User: The target is the bacterial cell shape determination protein CcmA.

Target sequence: MADMDTAGVIGRGLFIKGELHGEEDLIIEGRVEGEITLKKHLVIESTGIILADIQTENITIKGEMRGNMSATDKVAIHSEARVVGDIVAPRVVIEDGAKFKGHIEMRVKS

Starting nanobody, numbered sequentially: EVQLLESGGGLVQAGDSLRLSCAASGRTFSIKIMGWFRQAPGKEREFVAAIILFTGVPYYADSVKGRFTISRDNAKNTVYLQMNSLKPEDTAIYYCAAARRLLIRRIRNEELYNYWGQGTQVTVSS

Advisor: All structures and outcomes here are computed rather than measured, with each effect judged by comparing predicted interfaces.

User: What does L103I in the binder's CDR3 do?

Advisor: Predicted affinity is lower. Either side chain only grazes target Asn68, but binder Leu102 loses contact with target Ser70, and binder Arg105 with target His103. Branching nearer the backbone may disturb the loop.

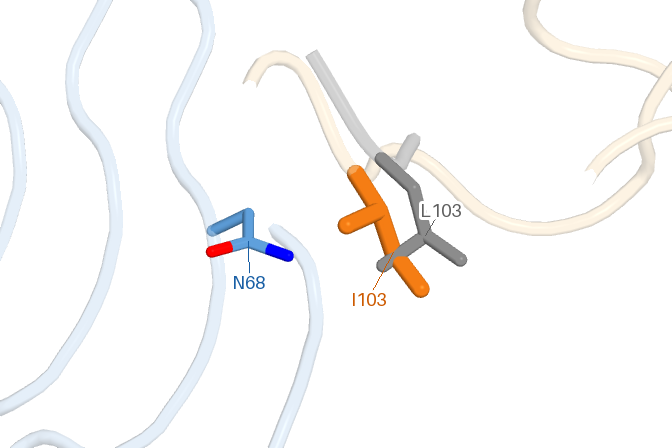
L103I beside target Asn68, with the old side chain gray, the new one orange and the target blue. Dashes in these pictures mark polar contacts in a single prediction; the text follows the consensus of the predictions, so the two can differ.

User: And I104L with R105I?

Advisor: The pair greatly underperforms in silico. Originally, binder Ile104 rests against target Val88, and binder Arg105 forms a salt bridge with target Asp86. The mutant cannot be placed reliably, and neither mutation can be blamed alone.

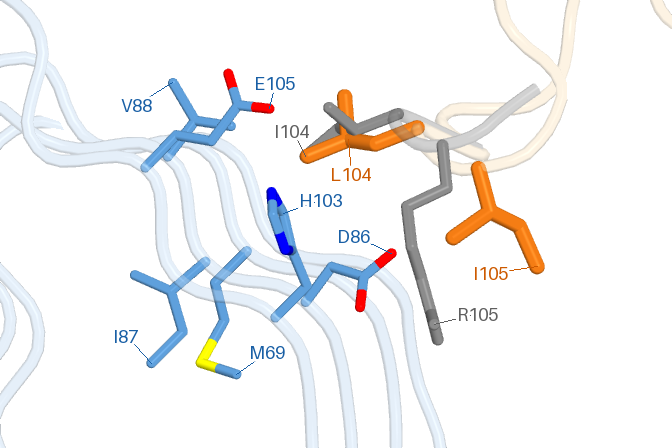
I104L and R105I near target Asp86, Val88 and His103.

User: What about Y59L with L102E?

Advisor: They are predicted to diminish binding sharply, leaving no dependable pose. Beforehand, CDR2's Tyr59 hydrogen-bonds to target Glu105, and CDR3's Leu102 lies against target Asn68 and Ser70. Losing the hydroxyl or burying a charge could each be costly.

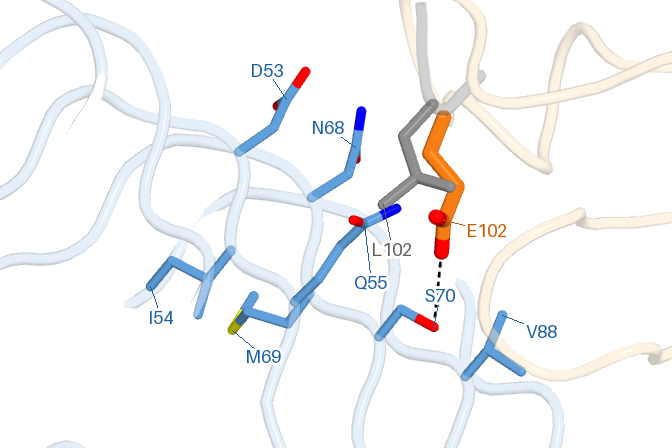
L102E near target Asp53, Asn68 and Ser70.

User: How does T55I in CDR2 fare?

Advisor: It is predicted to boost binding and replaces the start as the working design. Isoleucine gives up threonine's hydrogen bond to target Ser70, keeps the packing against Ser70, Ala71 and Thr72, and reaches Val88. This patch seems to prefer nonpolar contact.

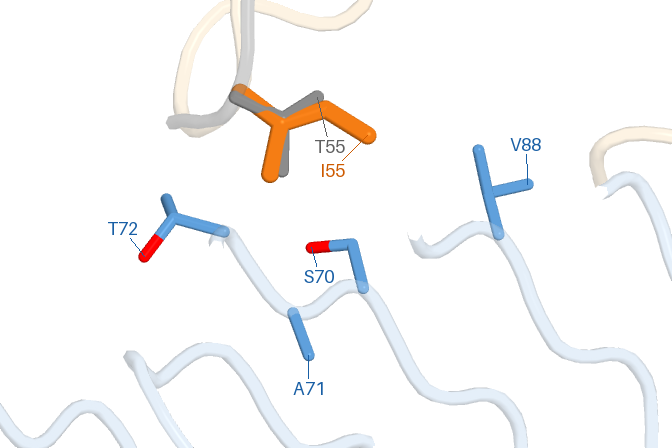
T55I beside target Ser70, Ala71, Thr72 and Val88.

User: What happens with F29R in CDR1?

Advisor: Predicted affinity is about the same, so the mutation is not kept. Phenylalanine brushes target Glu19, whereas arginine hydrogen-bonds to target His21, apparently for little net gain.

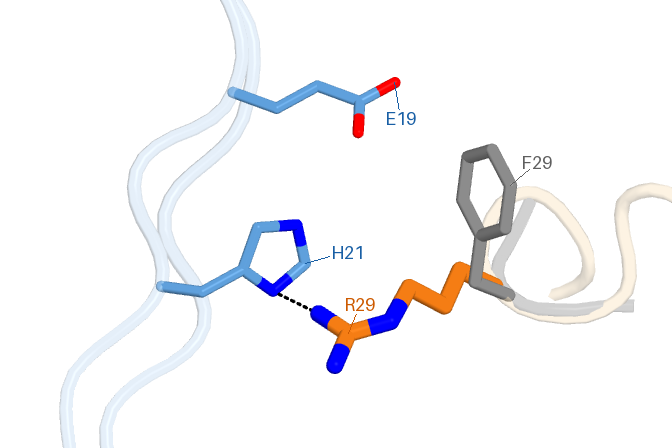
F29R near target Glu19 and His21.

User: And V57S in CDR2?

Advisor: This design underperforms in silico. Valine sits against target Val88 and Arg107, which serine hardly reaches. Binder Tyr59 picks up contact with that arginine, seemingly too little to replace the nonpolar packing.

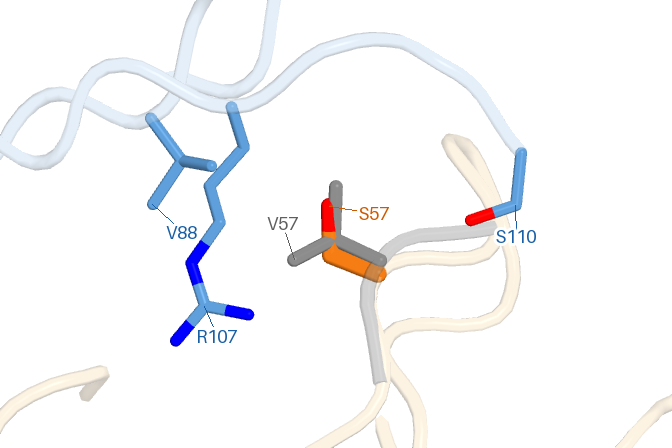
V57S near target Val88, Arg107 and Ser110.

User: What does I55N do?

Advisor: It lowers predicted affinity. Asparagine restores the hydrogen bond to target Ser70 but loses isoleucine's packing on Ser70, Ala71, Thr72 and Val88, again suggesting that packing matters more here.

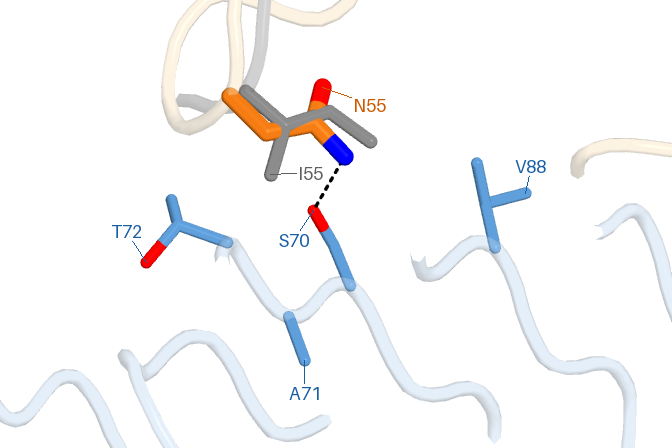
I55N beside target Ser70, Ala71, Thr72 and Val88.

User: How about F54Y with R105H?

Advisor: Predicted affinity is far lower. In CDR2, tyrosine hydrogen-bonds to the target's Leu38 backbone but loses phenylalanine's contacts with Thr37 and Thr72. In CDR3, hydrogen bonds replace the salt bridge to target Asp86, histidine being mostly uncharged. Either exchange could be responsible.

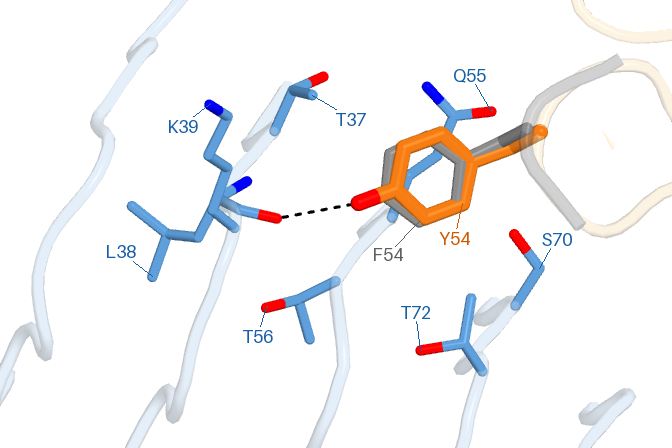
F54Y near target Thr37, Leu38, Gln55, Thr56 and Thr72.

User: And I55V with N114D?

Advisor: The pair outperforms the working design in silico, and both mutations carry forward. The smaller valine still covers target Ser70, Ala71 and Thr72, though not Val88. CDR3 position 114 has no stable target contact before or after. The contacts don't explain the gain, and neither mutation can take sole credit.

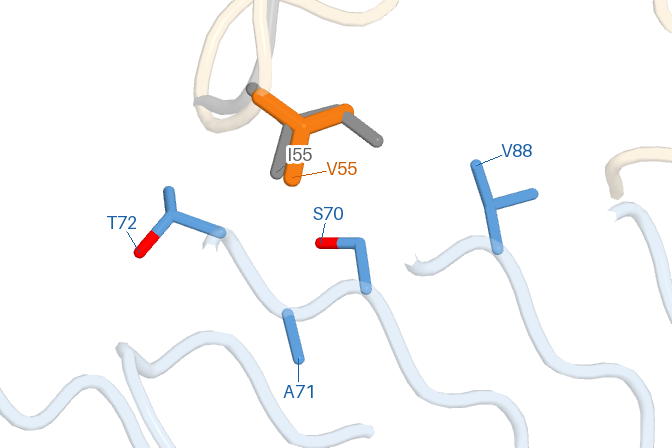
I55V beside target Ser70, Ala71, Thr72 and Val88.

User: What does F29R do in this background?

Advisor: It leaves predicted affinity essentially unchanged and is set aside. A glancing contact with target Glu19 becomes one with His21, while binder Ile104 gains contact with target Ile87.

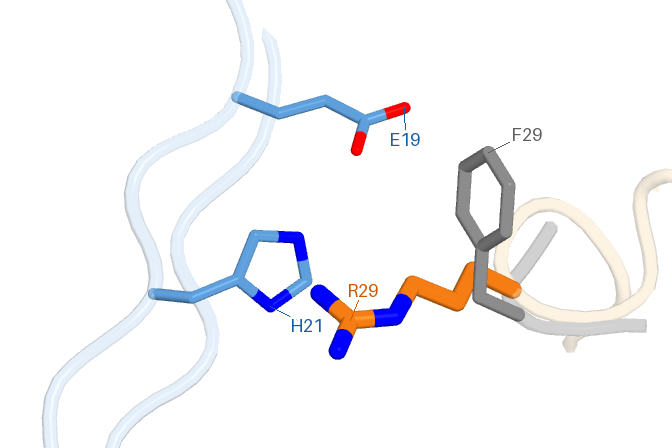
F29R with target Glu19 and His21.

User: What about F54G with Y59F?

Advisor: This design underperforms badly in silico, with no reliable placement. Glycine removes the ring that covers target Thr37, Gln55, Thr56 and Thr72, and phenylalanine lacks tyrosine's hydroxyl for bonding to target Glu105. Both losses may matter.

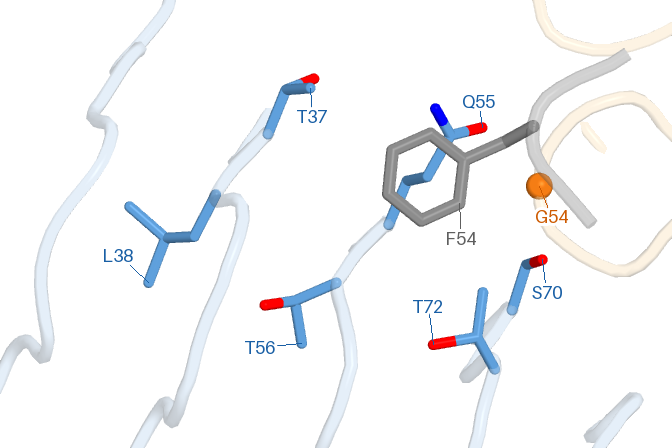
F54G near target Thr37, Gln55, Thr56 and Thr72.

User: And I52P with L102I?

Advisor: Predicted affinity is much lower, and the pose becomes uncertain. In the working design, CDR2's Ile52 touches target Val88, while binder Leu102 lies against target Asp53, Asn68 and Met69, with a backbone hydrogen bond to Asn68. Proline's rigidity or isoleucine's branching might distort these loops.

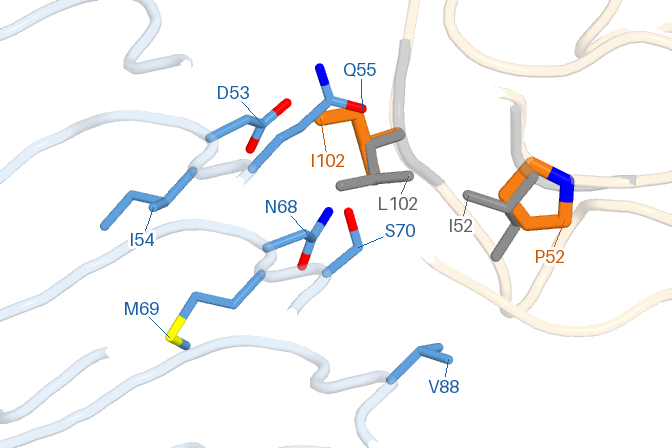
I52P and L102I laid onto the earlier design's pose, near target Asp53, Asn68, Met69 and Val88.

User: How do I104E and R105P fare together?

Advisor: They are predicted to diminish binding greatly. Glutamate keeps isoleucine's contact with target Val88 but brings a negative charge beside target Glu105, which loses its contacts with binder Tyr59. Proline forfeits the salt bridge to target Asp86. Both mutations look poorly suited to this acidic stretch.

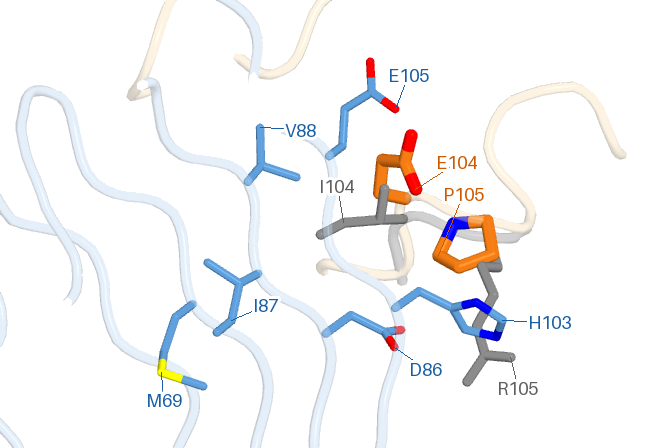
I104E and R105P near target Asp86, Val88, His103 and Glu105.

User: What about K32N with L103P?

Advisor: The combination underperforms in silico. In CDR1, asparagine trades lysine's salt bridge with target Glu35 for a hydrogen bond to target Gln55. Proline, like leucine, only skims target Asn68 but may reshape CDR3. Binder Ile52 also leaves target Val88, so the cause is ambiguous.

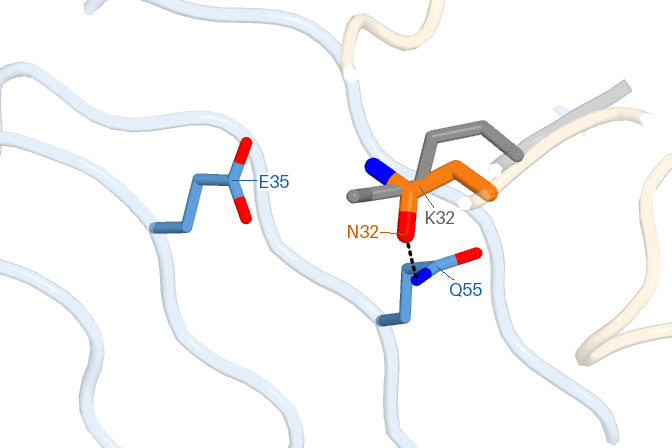
K32N beside target Glu35 and Gln55.

User: And L112E in CDR3?

Advisor: Predicted affinity is higher, making this the working design. Neither side chain steadily touches the target, so the effect is probably indirect. Target Asp53 gains a salt bridge with binder Arg101 and a backbone hydrogen bond with binder Leu102. That leucine also gains contact with target Ser70, while binder Ile52 loses target Val88.

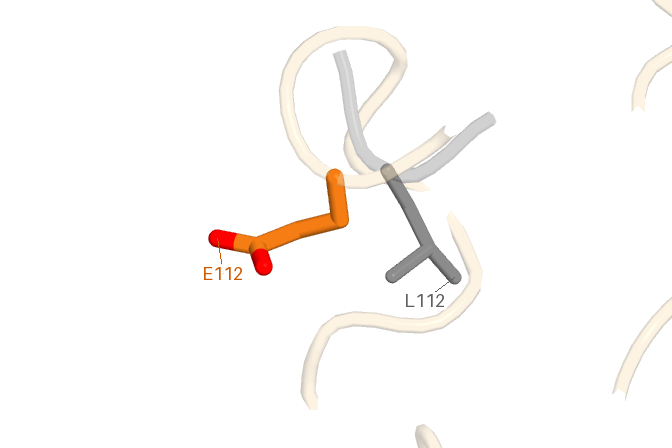
L112E, with no target residue close enough to draw.

User: What does K32S do?

Advisor: Predicted binding holds about steady, and lysine stays. Serine loses the salt bridge to target Glu35 but hydrogen-bonds to target Gln55, while binder Phe29 and Leu102 gain contacts. The bridge seems dispensable, hinting that proline contributed to the K32N and L103P result.

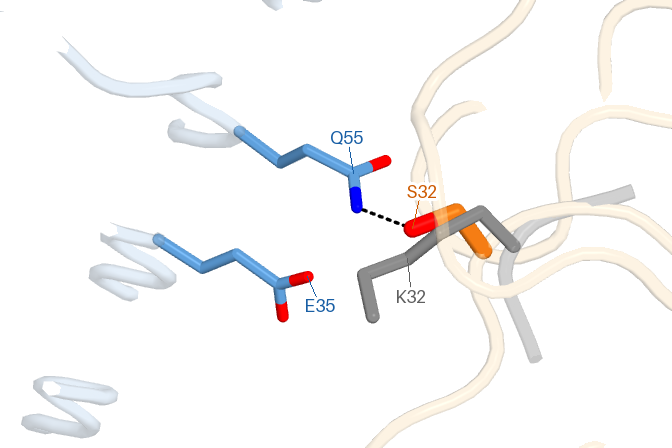
K32S beside target Glu35 and Gln55.

User: How about F54L?

Advisor: It is predicted to diminish binding. Leucine keeps target Gln55 but loses the ring's contacts with Thr37, Thr56 and Thr72, and binder Val55 slips off target Ser70 and Ala71. The broad ring probably both covers this patch and positions its neighbor.

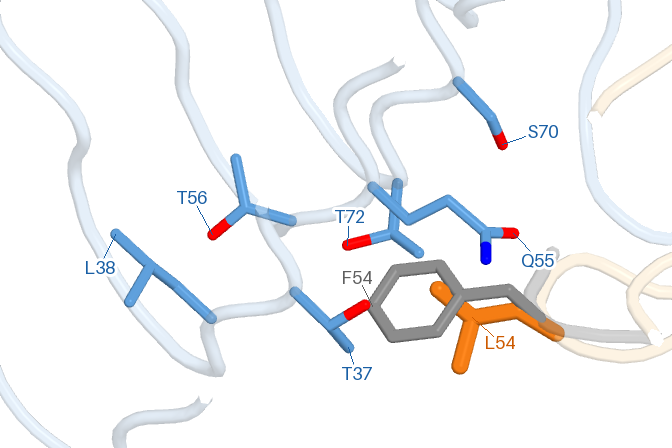
F54L near target Thr37, Gln55, Thr56 and Thr72.

User: Which design is best overall?

Advisor: The one carrying T55V, L112E and N114D, which far outperforms the start in silico and has a confidently predicted interface.

Final sequence: EVQLLESGGGLVQAGDSLRLSCAASGRTFSIKIMGWFRQAPGKEREFVAAIILFVGVPYYADSVKGRFTISRDNAKNTVYLQMNSLKPEDTAIYYCAAARRLLIRRIRNEEEYDYWGQGTQVTVSS

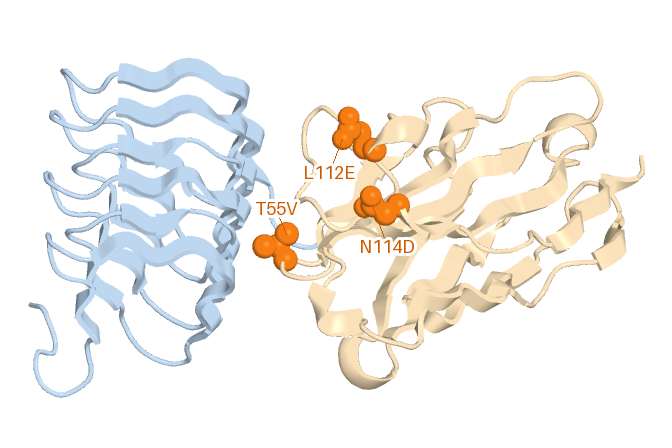
The final complex, with the target pale blue, the binder pale orange and the side chains from T55V, L112E and N114D as orange spheres.

User: What does this target want from a binder?

Advisor: The predictions favor nonpolar packing from CDR2 and CDR3 across the target's strands, supported by polar partners for its acidic residues. In CDR2, that means phenylalanine at 54, a branched nonpolar side chain at 55, and valine at 57 against target Val88 and Arg107. Binder Tyr59 adds a hydrogen bond to target Glu105.

In CDR3, they favor hydrophobic Leu102 and Ile104, leucine at 103, and Arg101 and Arg105 paired with target Asp53 and Asp86. The evidence for binder positions 59, 102, 104 and 105 comes from double mutations, and for 101 from contacts alone. Glutamate at 112 helps without steady target contact, whereas aspartate at 114 is never isolated. CDR1 positions 29 and 32 appear more tolerant.

The predictions argue against shrinking the ring at binder position 54, placing polar side chains at 55 or 57 and, less certainly, adding prolines to the contacting loops or negative charges beside the target's acids. An extra hydrogen bond does not appear to repay lost packing.